The target is the serine/threonine-protein kinase RsbW from Ruminobacter.

Target sequence: MIIEKRFKTEEITSESILDFISTSVEDFGISETTIVRLSVCTDEIVSNILNHSHAKYIDVTVEVEHNVPTISVSFTDDGEPFNPLIEAEEPDFSQPLDERKEGGMGVYMVKKMARNVTYSRNDRQNIFTICI

Starting nanobody, numbered sequentially along the chain: QVQLQESGGGLVQAGGSLRLSCAAAGRTEGIDWFGWFRQAPGKEREFVGTMFIEIGFTYYADSVKGRFIISRDNAKNTVYLQMNSLKPEDTAVYYCAAEDDDGFPVLPKIYWGQGTQVTVSS

Here is the predicted structure of the unmutated complex.
């Protein structure tokens, strides 16, 4: 089952996208911890798009099936090319925990929380996909 | 098998503080993060906050951000929830949860504690 919604970046909140994802999967038996992983990944991915691509919209595509334990979510934006898998700064683990930015672990956390992470670019769009 | 035991709940006045503890026992080496959840009477269980064990990454629900702090004591295999500036709407049964990192090839195994009651009076 594939569910998609376009969000205008001028109207986006983290809550609006997370609410769409949560609603899209609520009938598929997805665990509470999977929803938390989705939330963390979504916050980081959306933040990267809003900060770097100057996109006018983000299309969020959710692929989920009954009796399939994994969820695929794609974030497609019309902004400038930006591949966070190679361009994002990794966290400095040598720093004490209380000196690190709260919540902002970059793409490192996305890679840790998702089974698979991919980036692609077509003529006009960035496509960032996670499988959890 | 992992067993989680919450403690530290109780009755506290609005504006007060309380620290919950979650002690983990059993086969804990596979645990990759701990979570705190809560359930008020007649409501569904809601997420409060989590800590990813490897690097101490924390993430909080908006309703508690800036007021609640998750910390860990590796020597005691214990995770804490420091709750500050408590409000009557924070009244709930608080549950500790943990997830096994071996869950990627299969569904994650989620372990739940028994819950501890927090009551915030006005």
């Amino acid at each position: 089952m594939i569910i998609e919604k376009r969000f205008k970046t001028e109207e986006i909140t983290s809550e609006s996208i997370l609410d769409f994802i949560s609603t899209s999967v609520e009938d598929f038996g997805i665990s509470e911890t999977t929803i938390v992983r989705l939330s963390v990944c979504t916050d980081e991915i959306v933040s990267n798009i809003l900060n770097h691509s100057h996109a006018k919209y983000i299309d969020v595509t959710v692929e989920v099936e009954h009796n399939v334990p994994t969820i695929s979510v794609s974030f497609t934006d019309d902004g400038e090319p930006f591949n966070p898998l190679i361009e994002a700064e990794e966290p400095d683990f040598s720093q004490p925990l209380d000196e690190r930015k709260e919540g902002g672990m970059g793409v490192y956390m996305v890679k840790k929380m998702a089974r698979n992470v991919t980036y692609s670019r077509n003529d006009r769009q960035n496509i960032f996909t996670i499988c959890i | 098998q992992v067993q989680l035991q919450e403690s530290g709940g109780g009755l506290v006045q609005a504006g007060g503080s309380l620290r919950l503890s979650c002690a983990a026992a059993g086969r804990t080496e596979g645990i990759d993060w701990f979570g705190w959840f809560r359930q008020a009477p007649g409501k569904e269980r809601e997420f409060v906050g989590t800590m990813f064990i490897e690097i101490g990454f924390t993430y909080y629900a908006d309703s508690v951000k800036g007021r609640f702090i998750i910390s860990r004591d590796n020597a005691k295999n214990t995770v804490y929830l420091q709750m500050n500036s408590l409000k009557p709407e924070d009244t709930a049964v608080y549950y500790c949860a943990a997830e096994d990192d071996d869950g990627f090839p299969v569904l994650p195994k989620i372990y739940w504690g028994q819950g501890t009651q927090v009551t915030v009076s006005s």

All structures and binding outcomes here are computer predictions, not measurements.

Asp101→Thr/Leu107→Pro, both in CDR3, outperformed the starting nanobody by a wide margin in silico. Asp101 had no stable contact, whereas threonine rested against target Arg37. Proline gave up leucine's contact with target Pro69, though it may have stiffened the loop. Neither mutation was tested alone, and both were carried forward in the new parent.

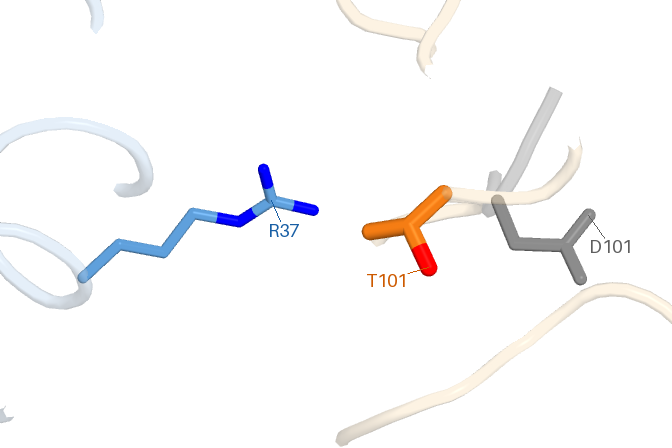
Asp101→Thr beside target Arg37, with the old side chain gray, the new one orange and target residues blue. Throughout, dashed lines are the polar contacts of just the one model drawn; the text follows the consensus of the predictions, so the two can differ.

Phe52→Arg/Ile55→Phe, in CDR2, badly underperformed the parent in silico. Phe52 had lain against target Met109 and Met113, and Ile55 against target Phe93, Met105, Tyr108 and Met109. The variant could not be placed reliably on the target. A charge and a bulkier ring may both have been awkward on this greasy surface.

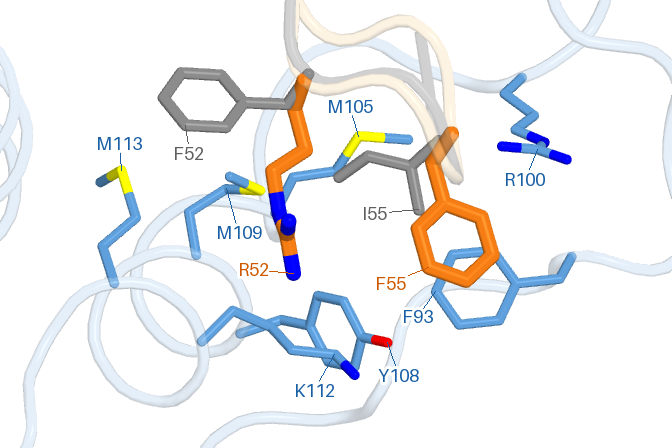
Phe52→Arg/Ile55→Phe laid onto the parent's pose, near target Phe93, Tyr108, Met109 and Met113.

Trp33→Phe/Phe57→Tyr outperformed the parent in silico and replaced it. In CDR1, tryptophan had touched only target Thr33, while the smaller phenylalanine also reached target Val36. Tyr57 kept target Met109 but lost Met105, and binder Asp32 gained a salt bridge to target Arg37. The smaller ring may have let the nanobody settle closer, although the credit belongs to the pair.

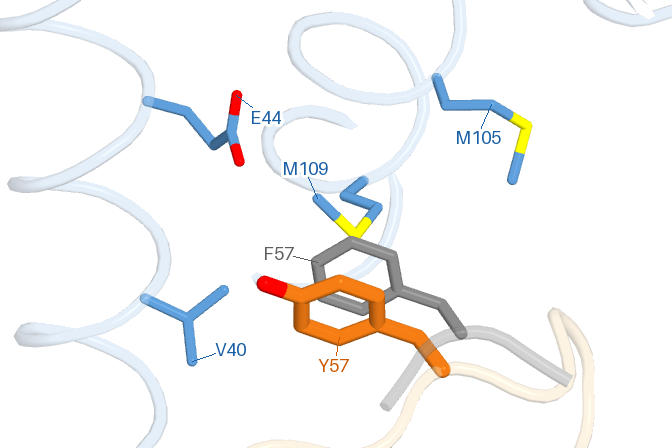
Phe57→Tyr with target Val40, Glu44, Met105 and Met109.

With Phe52→Leu/Thr101→Asp, the variant underperformed in silico. The parent's Phe52 spanned target Arg37, Val40 and Met113, whereas leucine touched Met109 and Met113, perhaps too small to cover the same patch. Position 101 traded a glancing contact with target Arg37 for an equally faint one with Arg115.

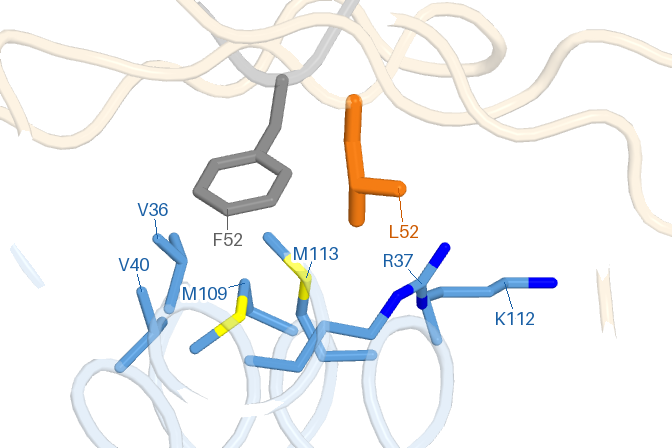
Phe52→Leu with target Arg37, Val40, Met109 and Met113.

Glu54→Gln/Ile110→Trp underperformed heavily in silico. Glu54 had formed a salt bridge with target Lys112, and neutral glutamine made no lasting contact. Trp110 touched target Thr33 just as isoleucine had, while the bridge from binder Asp32 to target Arg37 disappeared. Lost charge pairing and added bulk were both plausible causes.

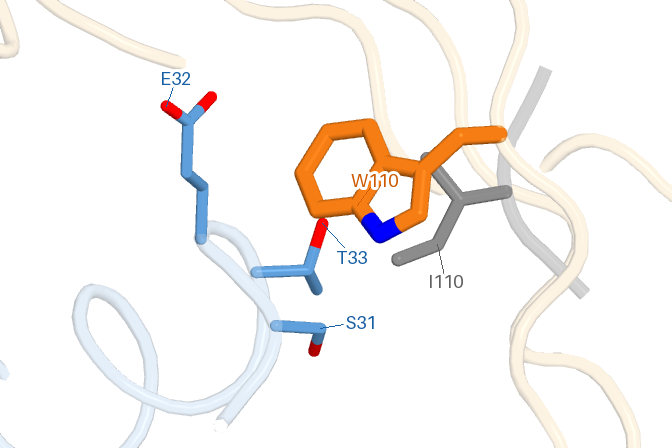
Ile110→Trp with target Ser31, Glu32 and Thr33.

Phe52→Pro/Phe104→Met also underperformed the parent in silico. Proline touched only target Met109, abandoning the patch that phenylalanine had covered. Met104 kept the backbone hydrogen bond and packing with target Arg115 but lost Met113 and Ala114. Both changes removed a broad ring, and either could have mattered.

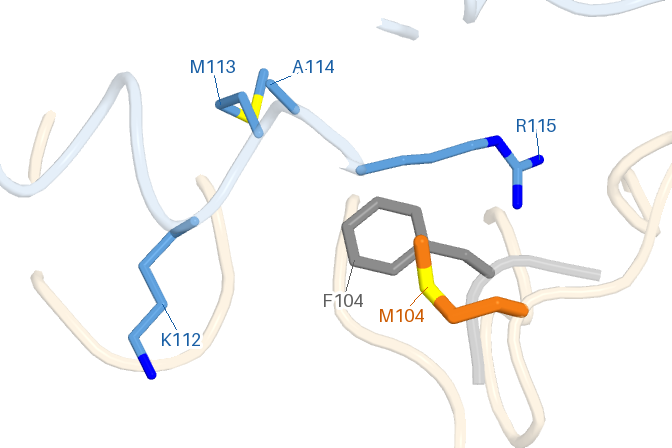
Phe104→Met with target Met113, Ala114 and Arg115.

Phe52→Leu on its own underperformed in silico. Leucine met target Lys112 in place of Arg37, Val40 and Met113. This mutation could therefore have explained the earlier result with Thr101→Asp. Hydrophobicity alone was apparently insufficient here, probably because a flat ring can lie across both a valine and the long stem of an arginine.

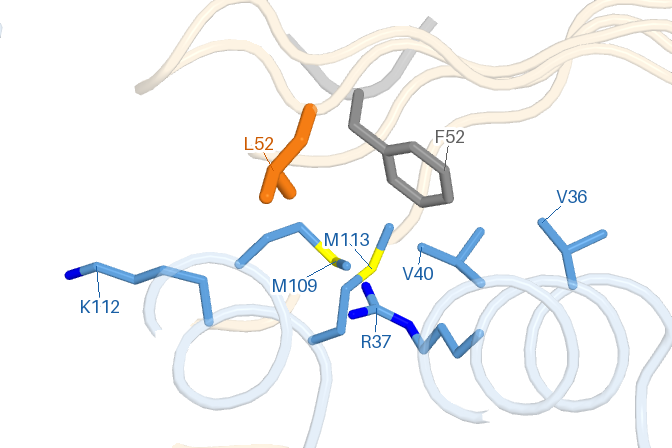
Phe52→Leu with target Arg37, Val40, Lys112 and Met113.

In silico, Tyr59→Phe/Pro105→Val underperformed the parent. Phe59 still lay against target Ser39 and Val40, but it lost Val36 and had no hydroxyl to hydrogen-bond with target Asp43. Val105 merely grazed target Arg115, which the proline's backbone had hydrogen-bonded. Losing these polar anchors probably contributed.

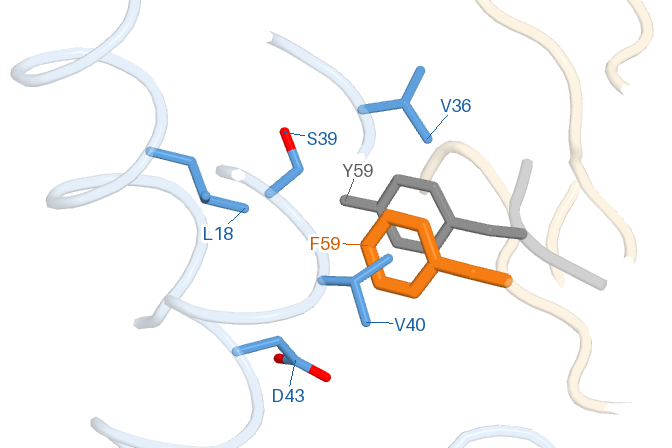
Tyr59→Phe with target Val36, Ser39, Val40 and Asp43.

The Asp32→Asn/Tyr57→Leu variant underperformed in silico. Asparagine has nearly the shape of aspartate without its charge, and the salt bridge to target Arg37 vanished. Leu57 preserved the contact with target Met109, making the lost charge the more obvious suspect, though the pair could not establish that.

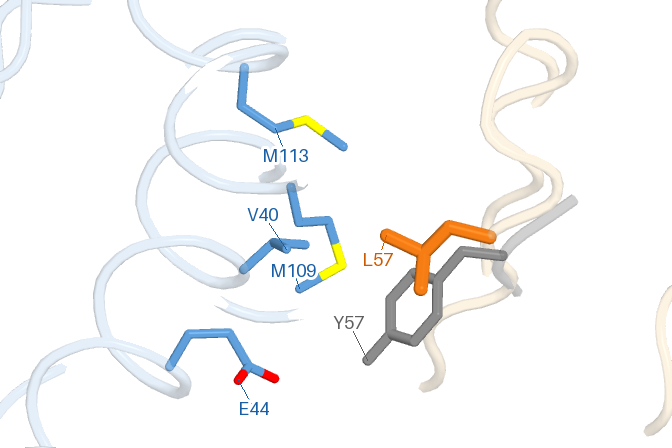
Tyr57→Leu with target Val40, Glu44, Met109 and Met113.

Phe104→Asp/Val106→Tyr roughly matched the parent in silico and was not kept. Asp104 lost phenylalanine's hold on target Met113, Ala114 and Arg115. Meanwhile, Tyr106 retained valine's contact with target Pro69, added Thr70 and Arg115, and hydrogen-bonded to that arginine. One aromatic ring may have compensated for the other.

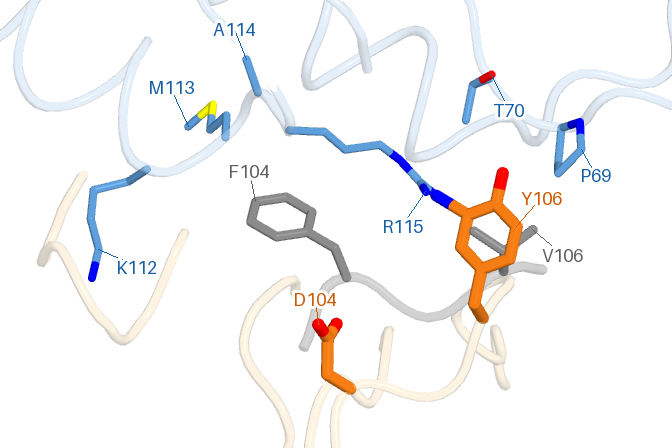
Phe104→Asp/Val106→Tyr with target Pro69, Thr70, Met113, Ala114 and Arg115.

Phe52→Tyr/Tyr59→His underperformed by a large margin in silico. Tyr52 touched target Met109 instead of Arg37, Val40 and Met113, so being aromatic did not guarantee the same fit. The shorter His59 kept only target Val40, losing Val36, Ser39 and the hydrogen bond to Asp43. Together they seemed to loosen CDR2's grip on this helix.

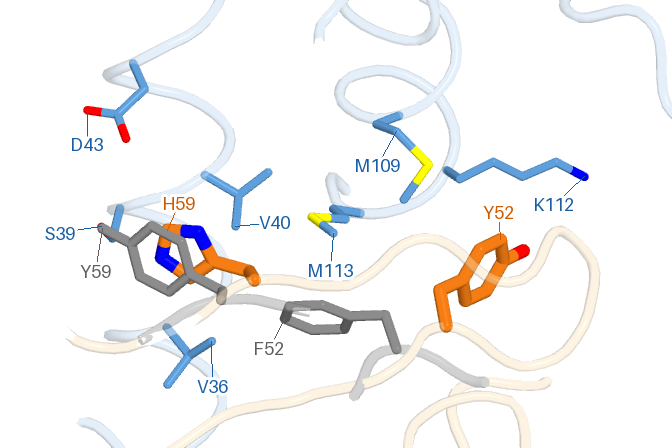
Phe52→Tyr/Tyr59→His with target Val36, Val40, Asp43, Met109 and Met113.

Phe33→Thr alone was enough to make the variant underperform severely in silico. The ring had covered target Thr33 and Val36, whereas threonine only brushed target Thr33 and Arg37. Binder Phe52 also lost target Val40. A small polar side chain probably left a hollow that disturbed the neighboring rings.

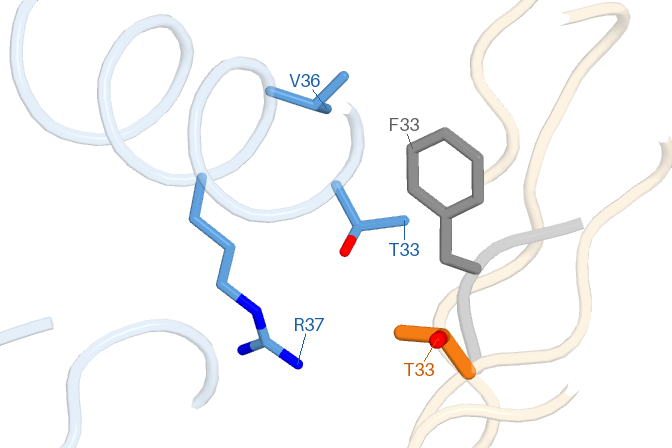
Phe33→Thr with target Thr33, Val36 and Arg37.

Asp32→Gly underperformed the parent in silico. Removing the side chain removed the salt bridge to target Arg37. Glycine could also have loosened CDR1, but the similar result in the asparagine variant pointed toward the value of the charge.

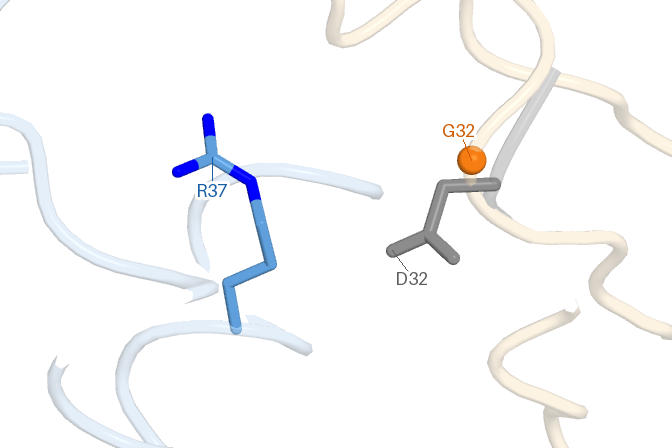
Asp32→Gly beside target Arg37.

For Asp32→Tyr/Pro105→Asp, the underperformance in silico was large. Tyr32 found no stable contact to replace the bridge to target Arg37. Asp105 lost the backbone hydrogen bond to target Arg115 and hardly touched it, despite their opposite charges. Proline may have been holding the loop in the shape that bond required.

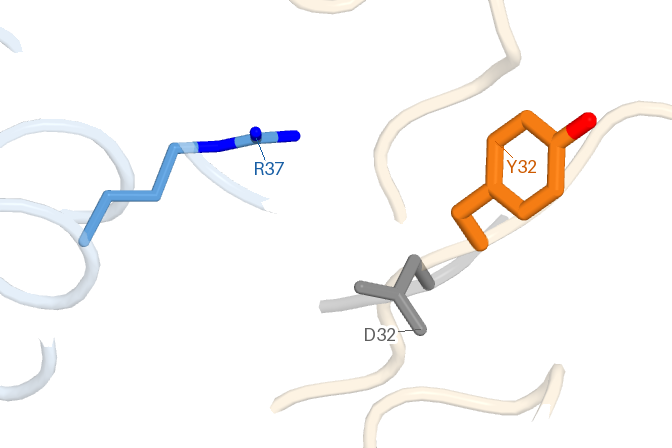
Asp32→Tyr beside target Arg37.

Tyr57→His performed about level with the parent in silico, and tyrosine stayed. Both rings rested on target Met109, suggesting that this contact needed neither tyrosine's full length nor its hydroxyl.

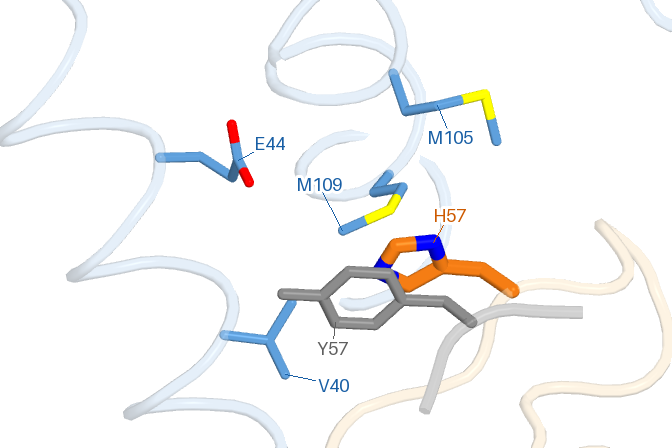
Tyr57→His with target Val40, Glu44, Met105 and Met109.

Ile55→Tyr/Tyr59→Phe underperformed in silico. Isoleucine had touched target Tyr108 and Met109, while tyrosine lost Met109, reached Phe93 and hydrogen-bonded to Tyr108. Phe59 again forfeited the hydrogen bond to target Asp43, and binder Glu54 lost its bridge to target Lys112. The new contacts apparently did not repay those losses.

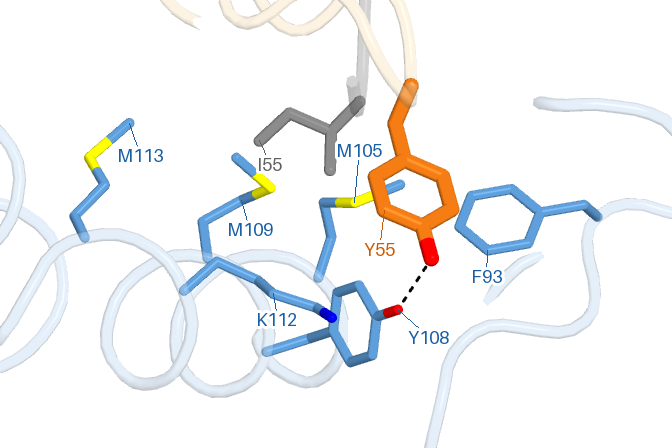
Ile55→Tyr with target Phe93, Tyr108, Met109 and Lys112.

Glu99→Asp, in CDR3, outperformed the parent in silico and was kept. Like glutamate, aspartate touched and hydrogen-bonded to target Thr33 and formed a salt bridge with target Arg37, so the contacts did not explain the gain. A shorter side chain may have given up less freedom to make the same interactions.

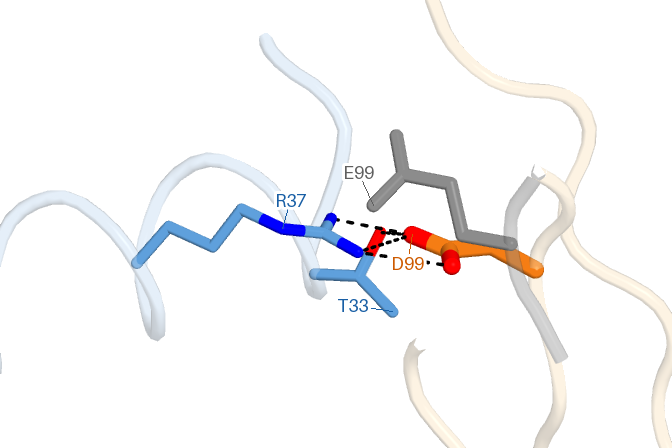
Glu99→Asp with target Thr33 and Arg37.

That variant was the best overall, carrying Trp33→Phe/Phe57→Tyr/Glu99→Asp/Asp101→Thr/Leu107→Pro. It far outperformed the starting nanobody in silico, and its interface was modelled with confidence.

Final sequence: QVQLQESGGGLVQAGGSLRLSCAAAGRTEGIDFFGWFRQAPGKEREFVGTMFIEIGYTYYADSVKGRFIISRDNAKNTVYLQMNSLKPEDTAVYYCAADDTDGFPVPPKIYWGQGTQVTVSS

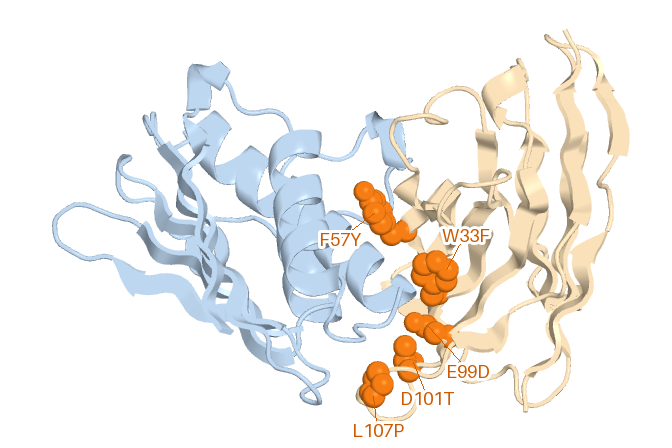
The final complex, with the target pale blue, the nanobody pale orange and side chains that differ from the start shown as orange spheres.

The predictions favored aromatic cover for the target helix running from Glu32 to Asp43, with charges paired alongside it. Binder Phe33 over target Thr33 and Val36, and binder Phe52 over target Arg37, Val40 and Met113, had the clearest support from single mutations. Target Arg37 favored acids at binder positions 32 and 99, with aspartate preferred to glutamate at 99. Binder Tyr59 seemed useful for both its ring and its hydrogen bond to target Asp43, although it was only changed in pairs. Framework residues completed this face, with binder Phe37, Phe47 and Trp112 around target Glu32 and Val36, and binder Arg45 pairing with that glutamate.

Target Met109 suited binder Ile55 and accepted either tyrosine or histidine at binder position 57. Near target Pro69 and Arg115, the predictions favored a proline-containing CDR3 with a hydrogen bond to the arginine and an aromatic ring at 104, or possibly 106. They argued against shrinking binder Phe33 to threonine, replacing Phe52 or neutralizing Asp32. More tentatively, they disfavored removing binder Tyr59's hydroxyl, Glu54's charge or Pro105, and putting large rings at binder positions 55 and 110.